# Exploring changes to a nanobody against N-acetylglutamate synthase

The target was N-acetylglutamate synthase from Bacillaceae, possibly a single domain of it.

Target sequence: MIDYNNRQFVTIRQAKKGEVSSKTYFSYKQEGPILTATYSGGDILKGNMVGMVDENGSIQMTYSHINQDHEIRGGKCTAVPHILPDGRLQLTETWTPSGEESRQEVIAVEEVSEMIYTPQIIFN

Starting nanobody, numbered sequentially along the chain: QVQLVESGGGLVQAGGSLRLSCAASGFAFDIYDMAWFRRAPGKEREFVAAISWDEGSTYYADSVKGRFTISRDHAKNTVSLQMNSLRPEDTAVYYCAASLRMTGGSIPESRVTYWGQGTRVTVSA

The two are predicted to dock like this:
């Protein structure tokens, strides 16, 4: 089982223009098979996800967020992981808006580099 | 299950042509850049050609420019390599590859997400 706890991702590919973009960042927390995430950036003011991780590391989540037009959006997200040679993760995600199950958006996110997790020296 | 299955390899005389095909399944083919790599006996695997996910760009190694043509079919989830004017130096195992690269041009092996098993091409003098 892949451990997503305390990992951060940025969107690197999108098949269609949508609210999730290269400016959207995701922060994951995980306890056992239970996964939560927060996300923001681009057209998204605040977003949350909750879901489950299976034994292969595949993810099924529900999402909800508020966009820049102050509209509430929600739906389901599934993701398939790939581990890069350096140990970072990529996720290919399928986002399915509620009430629009025939409309899907496919995006890819990639784990941000290790330097983002490096503690910073505070000079205060 | 993710699969990239190459076909079309074989034995051909120098100056001849072959068309390789790669069938993709089990992943979101439409957002991946696709590429061909090859490994000649005793050598490192090397980049041959790439085609972007939106078909807006193709890229070729200098050794194959003008002789090889990469194409893809999003409806059939396939990528092809037309190899013309083959030389003995083109003898290799050819691999289909899928990548979520950040930039255009050639694809470094470190950015390849999925590999095929390979198909052998032998070009006799």
């Amino acid at each position: 089982m892949i451990d997503y706890n305390n990992r951060q991702f940025v969107t690197i590919r999108q098949a269609k223009k949508g609210e999730v973009s290269s400016k959207t960042y995701f922060s994951y927390k995980q306890e056992g098979p239970i996964l939560t995430a927060t996300y923001s950036g681009g057209d998204i003011l605040k977003g949350n996800m909750v879901g489950m991780v299976d034994e292969n590391g595949s993810i099924q989540m529900t999402y909800s967020h508020i966009n820049q037009d102050h509209e509430i959006r929600g739906g389901k997200c599934t993701a398939v992981p790939h581990i890069l040679p350096d140990g970072r993760l990529q996720l290919t995600e399928t986002w399915t808006p509620s009430g629009e199950e025939s409309r899907q958006e496919v995006i890819a996110v990639e784990e941000v580099s290790e330097m983002i997790y490096t503690p910073q020296i505070i000079f205060n | 299950q993710v699969q990239l299955v190459e076909s079309g390899g074989g034995l051909v005389q120098a100056g001849g042509s072959l068309r390789l095909s790669c069938a993709a399944s089990g992943f979101a083919f439409d957002i991946y850049d696709m590429a061909w790599f090859r490994r000649a006996p005793g050598k490192e695997r090397e980049f041959v050609a790439a085609i972007s996910w939106d078909e807006g760009s193709t890229y070729y190694a200098d050794s194959v420019k003008g002789r090889f043509t990469i194409s893809r079919d999003h409806a059939k989830n396939t990528v092809s390599l037309q190899m013309n004017s083959l030389r003995p130096e083109d003898t290799a195992v050819y691999y289909c590859a899928a990548s979520l690269r950040m930039t255009g041009g050639s694809i470094p092996e470190s950015r390849v997400t999925y590999w095929g098993q390979g198909t052998r091409v032998t070009v006799s003098a």

Every structure and outcome here was computed rather than measured, and each verdict on binding reflects how a structure prediction model scored the interface.

## Candidate 1: D33Y

D33Y ranked far lower than the starting design, which remained the incumbent, or best design so far. In the binder's CDR1 loop, D33 had formed a salt bridge with target R13. With tyrosine there, the nanobody could not be placed confidently on the target. Trading a small, negative side chain for a large, neutral ring probably deprived the positive arginine of an important partner.

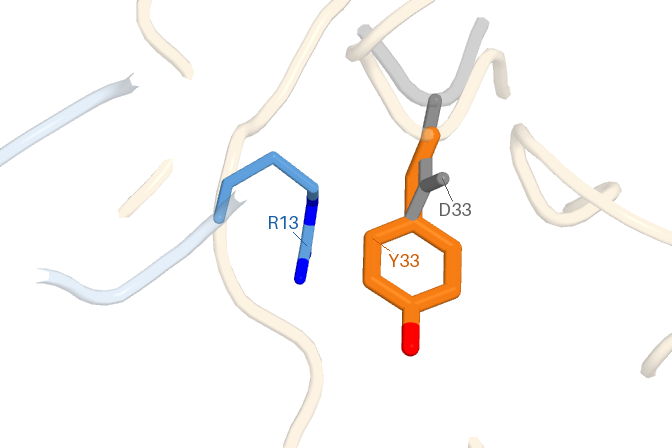
Close-up of D33Y, with the old side chain in gray, the new one in orange and target R13 in blue. Here and below, any dashes link polar atoms that lie close in one sampled model; the text follows the consensus of the predictions, so the two can differ.

## Candidate 2: R101S

With R101S, the nanobody was expected to be a stronger binder, and this candidate became the incumbent. Position 101 in CDR3 hydrogen-bonded to target R13 through its backbone both before and after the change, so that bond did not need arginine. Elsewhere, binder S110 came to rest against target P85, while binder W53 lost its contact with target A15. Removing a positive charge near R13 may have eased repulsion, although the shifts elsewhere could also have mattered.

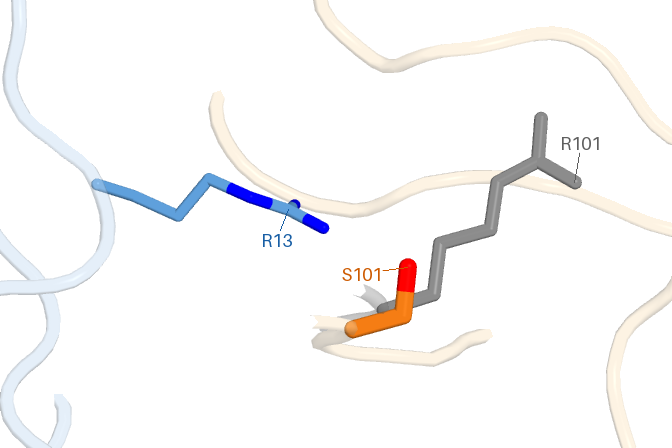
The R101S change beside target R13.

## Candidate 3: W53T+S101Q

The pair W53T+S101Q was inferior by the score and was dropped. W53, in CDR2, had lain against target R13 and Q14, whereas the much smaller threonine only grazed R13. Binder Q101 lost the backbone hydrogen bond that serine had made and merely brushed target R13 and E110. A new contact between binder L100 and target I12 did not make up the difference. Both changes reduced contact with R13, so either could have been responsible.

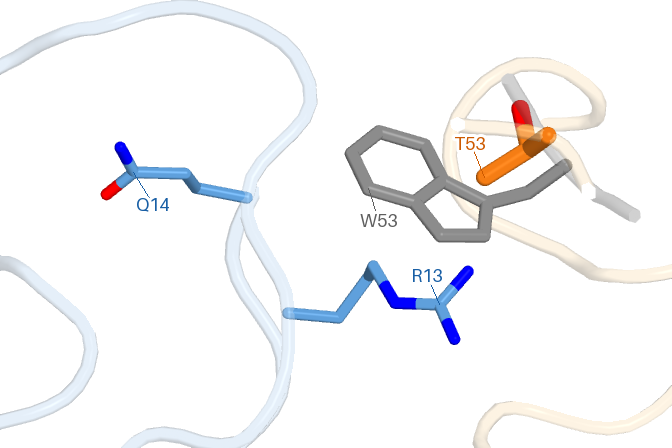
The W53T change with target R13 and Q14.

## Candidate 4: W53P+L100H

W53P+L100H ranked far lower than the incumbent. Previously, binder W53 had covered target R13 and Q14, while L100 in CDR3 had nestled against target Q90 and A108 and made a backbone hydrogen bond to Q90. No reliable complex emerged for the candidate. Proline removed a broad ring and restricted the backbone, and histidine made a hydrophobic position polar, but this candidate alone could not separate their effects.

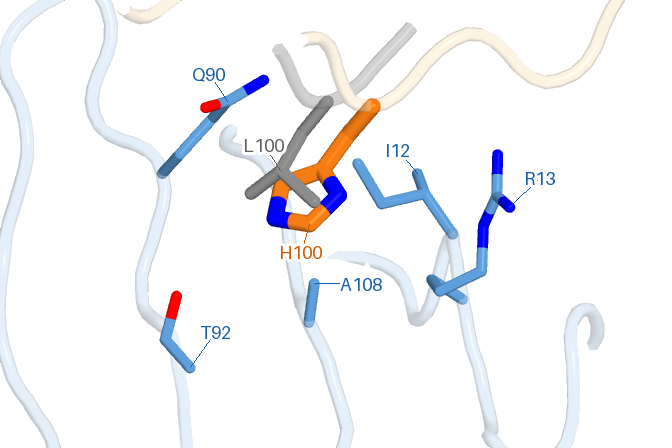
The L100H change among target I12, R13, Q90, T92 and A108.

## Candidate 5: W53Y

By the score, W53Y was about level with the incumbent, so tryptophan stayed. The CDR2 tyrosine still leaned on target R13, and it replaced the packing against target Q14 with a hydrogen bond to that residue's backbone. Binder I31 also gained contact with R13. One aromatic ring apparently stood in for the other, consistent with the way flat rings often lie against arginine side chains.

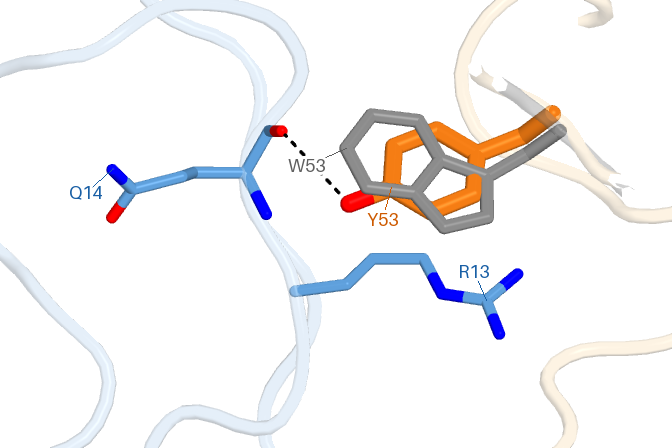
The W53Y change next to target R13 and Q14.

## Candidate 6: D33W

D33W was expected to make a weaker binder and was not kept. The CDR1 salt bridge to target R13 disappeared, and the tryptophan made only glancing contact with the arginine. Binder I31 gained packing against R13, while binder W53 lost its contact with target Q14. Both aromatic replacements for D33 had now fallen short, suggesting that this position called for a compact, negatively charged side chain.

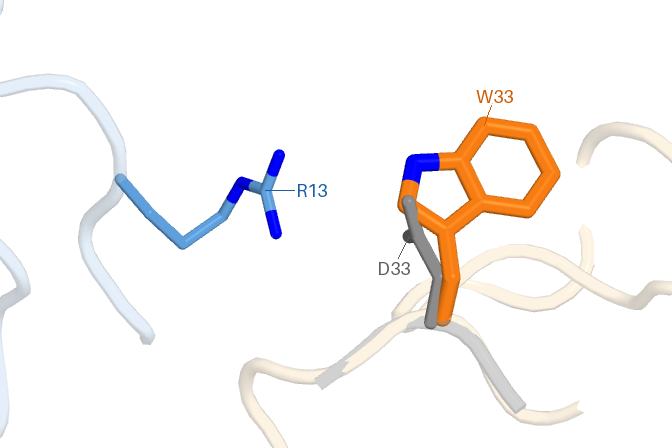
The D33W change alongside target R13.

## Candidate 7: L100Q

The L100Q candidate was far inferior by the score. Leucine had fitted against target Q90 and A108, but glutamine at this CDR3 position left the model without a dependable binding arrangement. The two side chains are broadly similar in size, so the likelier problem was polarity: an amide is costly to shield from water unless it finds hydrogen-bond partners.

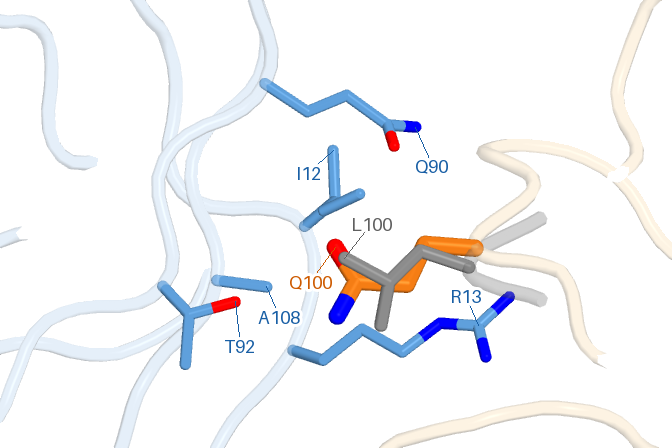
The L100Q change with target I12, R13, Q90, T92 and A108.

## Candidate 8: A28F

A28F ranked about the same as the incumbent and was not carried forward. In CDR1, alanine had scarcely reached target V106, and the larger phenylalanine settled against it. Although a ring and a valine are chemically compatible, the added contact brought no clear benefit, perhaps because it lay at the margin of the interface.

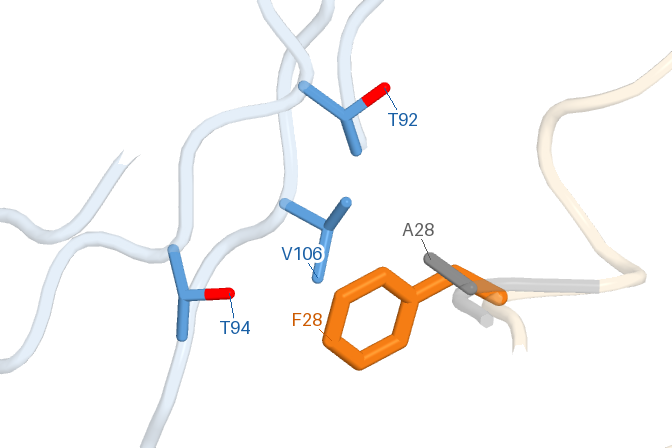
The A28F change near target T92, T94 and V106.

## Candidate 9: I31Q

The nanobody carrying I31Q was expected to be a far weaker binder. In the incumbent, this CDR1 isoleucine touched target V106 while its backbone hydrogen-bonded to target R13. With glutamine, the placement of the nanobody became uncertain. Glutamine offers the same backbone groups, so the result pointed to the branched, hydrophobic side chain, which may have held the loop in position for that bond.

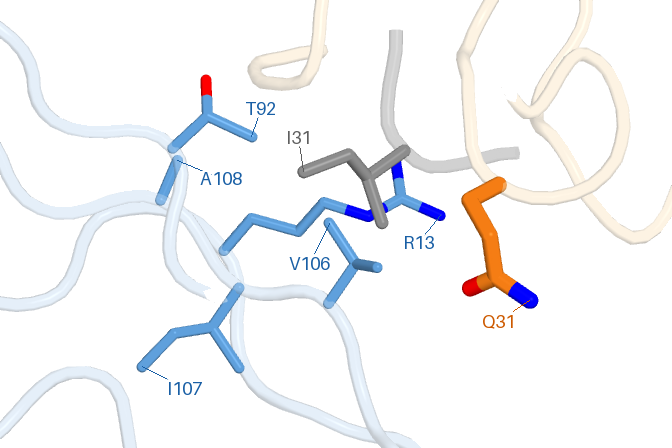
The I31Q change amid target R13, T92, V106, I107 and A108.

## Candidate 10: L100H

On its own, L100H ranked far lower than the incumbent. Leucine's contacts with target Q90 and A108 gave way to a complex too uncertain to interpret. Histidine was therefore sufficient for a large drop without the accompanying W53P of candidate 4, though this did not show that proline was harmless. As with glutamine, a polar side chain seemed poorly suited to this spot.

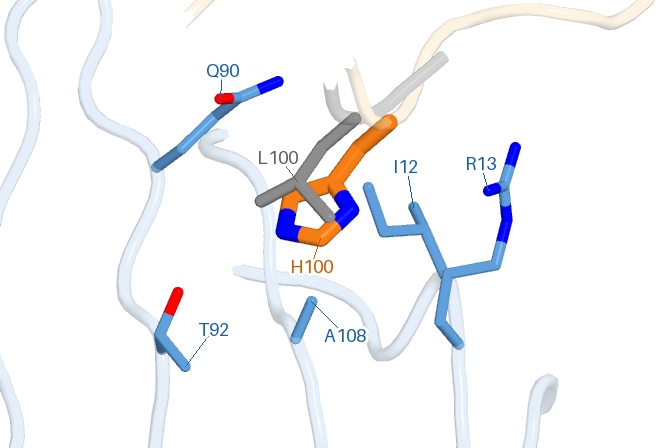
The L100H change shown with target I12, R13, Q90, T92 and A108.

## Candidate 11: T113V

T113V left the score essentially unchanged, and the incumbent stood. Threonine and valine at this CDR3 position both rested against target H82. They have nearly the same shape, with a methyl group in valine replacing threonine's hydroxyl, so that hydroxyl probably contributed little.

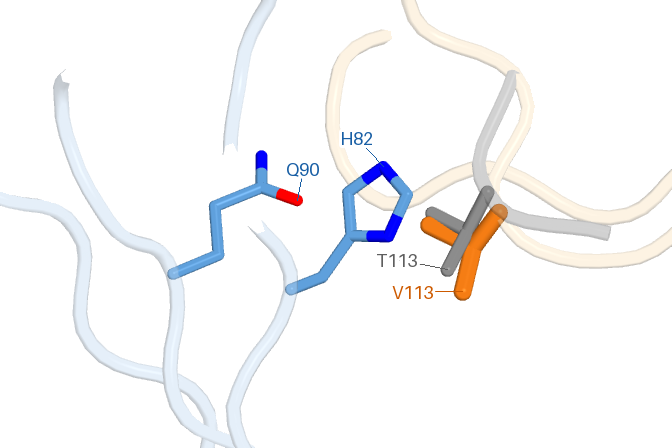
The T113V change beside target H82 and Q90.

## Candidate 12: Y32S+L100W

Y32S+L100W was far inferior to the incumbent by the score. Binder Y32, in CDR1, had hydrogen-bonded to target T92, and binder L100 had sat against target Q90 and A108. The model found no convincing fit for the altered nanobody. Serine may have been too short to reach T92, and tryptophan too bulky for leucine's space, but neither change was tested alone.

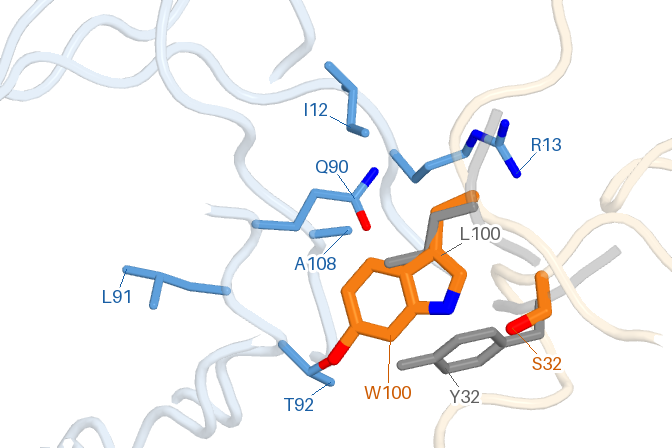
The Y32S and L100W changes with target I12, R13, Q90, L91, T92 and A108.

## Candidate 13: L100F+S110P

Together, the CDR3 changes L100F+S110P were expected to give a weaker binder, and neither was retained. Phenylalanine kept the contact with target A108 but exchanged target Q90 for I12 and R13, and its backbone hydrogen bond also moved from Q90 to R13. Proline touched target P85, as serine had. Binder Y114 gained packing and a hydrogen bond with target H82, while binder W53 lost contact with target Q14.

The drop was smaller than with the polar replacements for L100, which fitted a preference for hydrophobic character. The contacts did not reveal which change caused it.

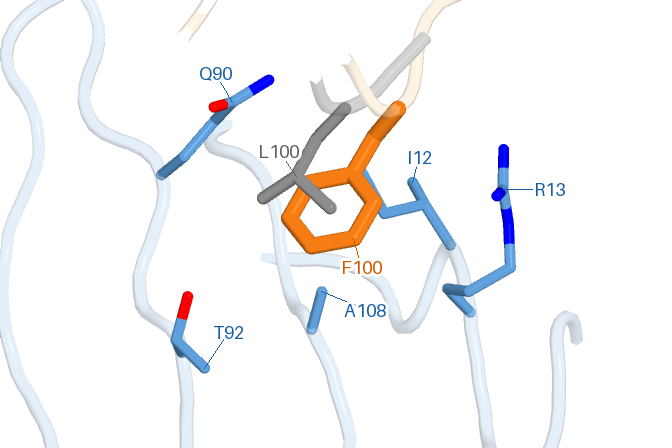
The L100F change among target I12, R13, Q90, T92 and A108.

## Candidate 14: L100N

L100N ranked far lower, so leucine again stayed. Where leucine had met target Q90 and A108, asparagine yielded no trustworthy picture of the interface. Asparagine branches at the same point as leucine but ends in a polar amide. Alongside glutamine and histidine, it strengthened the inference that this position needed a nonpolar surface as well as a suitable shape.

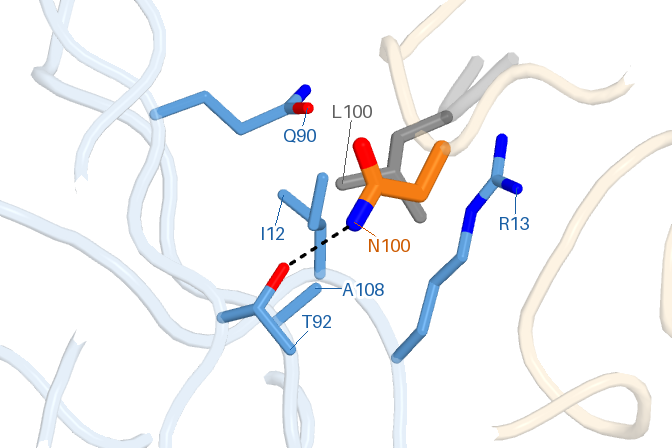
The L100N change near target I12, R13, Q90, T92 and A108.

## Candidate 15: T113Y

T113Y was far superior by the score and joined R101S in the new incumbent. Tyrosine preserved the packing against target H82 and added a hydrogen bond to target Q90. Since valine had made no difference here, the gain plausibly came from the longer reach of a ring tipped with a hydroxyl.

The wider interface shifted too. Binder I31 gained contacts with target R13, Q14 and T92, and binder R111 no longer sat close to the similarly charged target R88. Both shifts may have helped, despite lost packing between binder L100 and target A108 and between binder S110 and target P85.

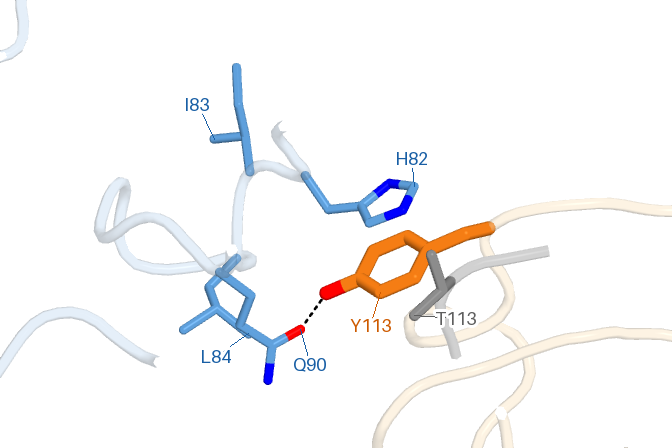
The T113Y change with target H82, I83, L84 and Q90.

## Candidate 16: W53Y+S106R

W53Y+S106R ranked higher than the incumbent, and both changes were carried forward. In CDR2, tyrosine lay against target R13 and A15, where tryptophan had met R13 and Q14. Binder position 106, in CDR3, made no consistent contact with the target as either serine or arginine.

W53Y alone had been neutral, but that was before T113Y was present. The gain could thus have come from Y53 in its new setting, from an indirect effect of R106, or from both. The contacts left this open.

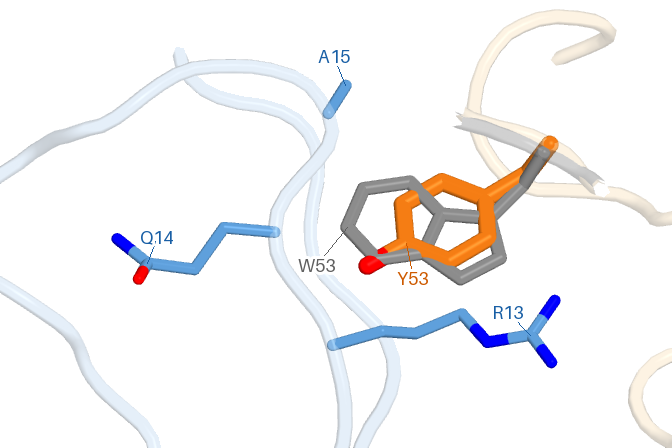
The W53Y change beside target R13, Q14 and A15.

## Candidate 17: Y113H

Y113H was expected to produce a far weaker binder, and tyrosine was kept. Histidine nevertheless packed against and hydrogen-bonded to both of tyrosine's partners, target H82 and Q90. Binder L100, S101 and R111 also gained contacts with target A108, Q90 and L84, respectively.

The losses fell in CDR1: binder I31 parted from target T92, and binder Y32 lost its packing and hydrogen bond with target H82. The shorter ring may have drawn CDR3 inward at the expense of CDR1. Extra contacts around the changed residue were a poor guide to the whole interface.

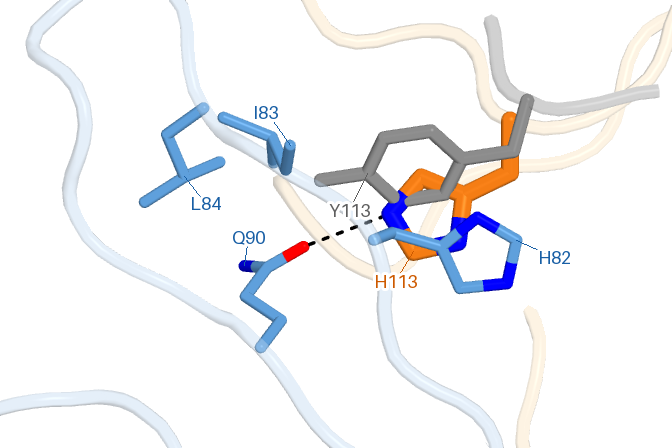
The Y113H change alongside target H82, I83, L84 and Q90.

## Candidate 18: Y53L

By the score, Y53L was far inferior, and the incumbent held. The CDR2 tyrosine had covered target R13 and A15, whereas leucine left the binding geometry unresolved. Hydrophobicity alone seemed insufficient here. Tryptophan and tyrosine had both served, probably because their flat aromatic faces suited the arginine's positively charged group.

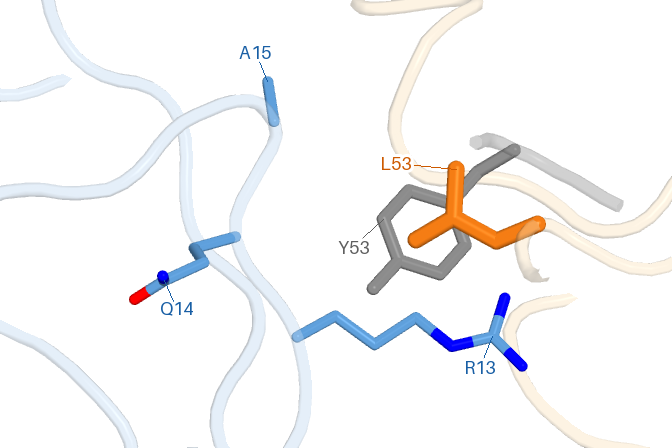
The Y53L change with target R13, Q14 and A15.

## The final design: W53Y+R101S+S106R+T113Y

Candidate 16 was the best overall. It was expected to be a far stronger binder than the starting nanobody, and its interface was predicted with confidence.

Final sequence: QVQLVESGGGLVQAGGSLRLSCAASGFAFDIYDMAWFRRAPGKEREFVAAISYDEGSTYYADSVKGRFTISRDHAKNTVSLQMNSLRPEDTAVYYCAASLSMTGGRIPESRVYYWGQGTRVTVSA

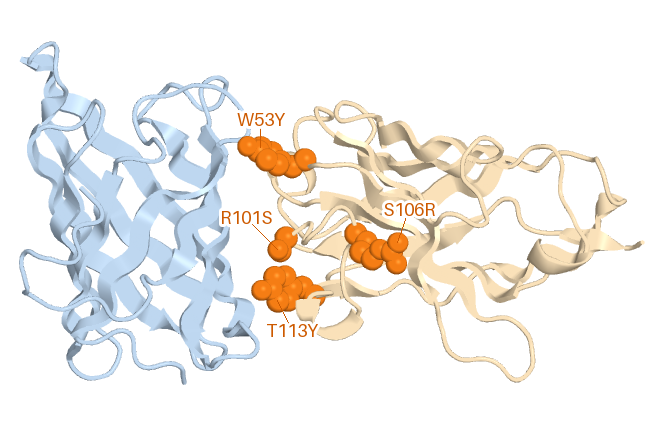
The whole final complex, with the target in pale blue, the binder in pale orange and the side chains that differ from the start as orange spheres.

## What this target wants from a binder

The predictions favored surrounding target R13 with complementary chemistry: aspartate at binder position 33 for a salt bridge, tyrosine or tryptophan at 53 for packing, and backbone hydrogen bonds, supplied in the final design by binder I31 and L100. Nearby, serine was preferred to arginine at binder position 101.

They also favored branched, hydrophobic side chains against the target's strands. Binder I31 ended up touching a broad patch that included target A15, T92, V106, I107 and A108, while binder L100 lay against target Q90 and T92.

Around target H82, the predictions favored tyrosine. Binder Y113, the largest single gain, linked H82 with target Q90. Binder Y32 hydrogen-bonded to target H82 and T92, and binder Y114 added packing against H82, although neither was tested in isolation.

The changes to avoid, by these predictions, were polar replacements at binder positions 31 and 100, aromatic rings at 33, leucine at 53 and histidine at 113. Larger rings at 100 and threonine or proline at 53 also ranked lower, but were tried only in pairs. Extra bulk at 28 made little difference, and the contribution of binder R106 remained uncertain.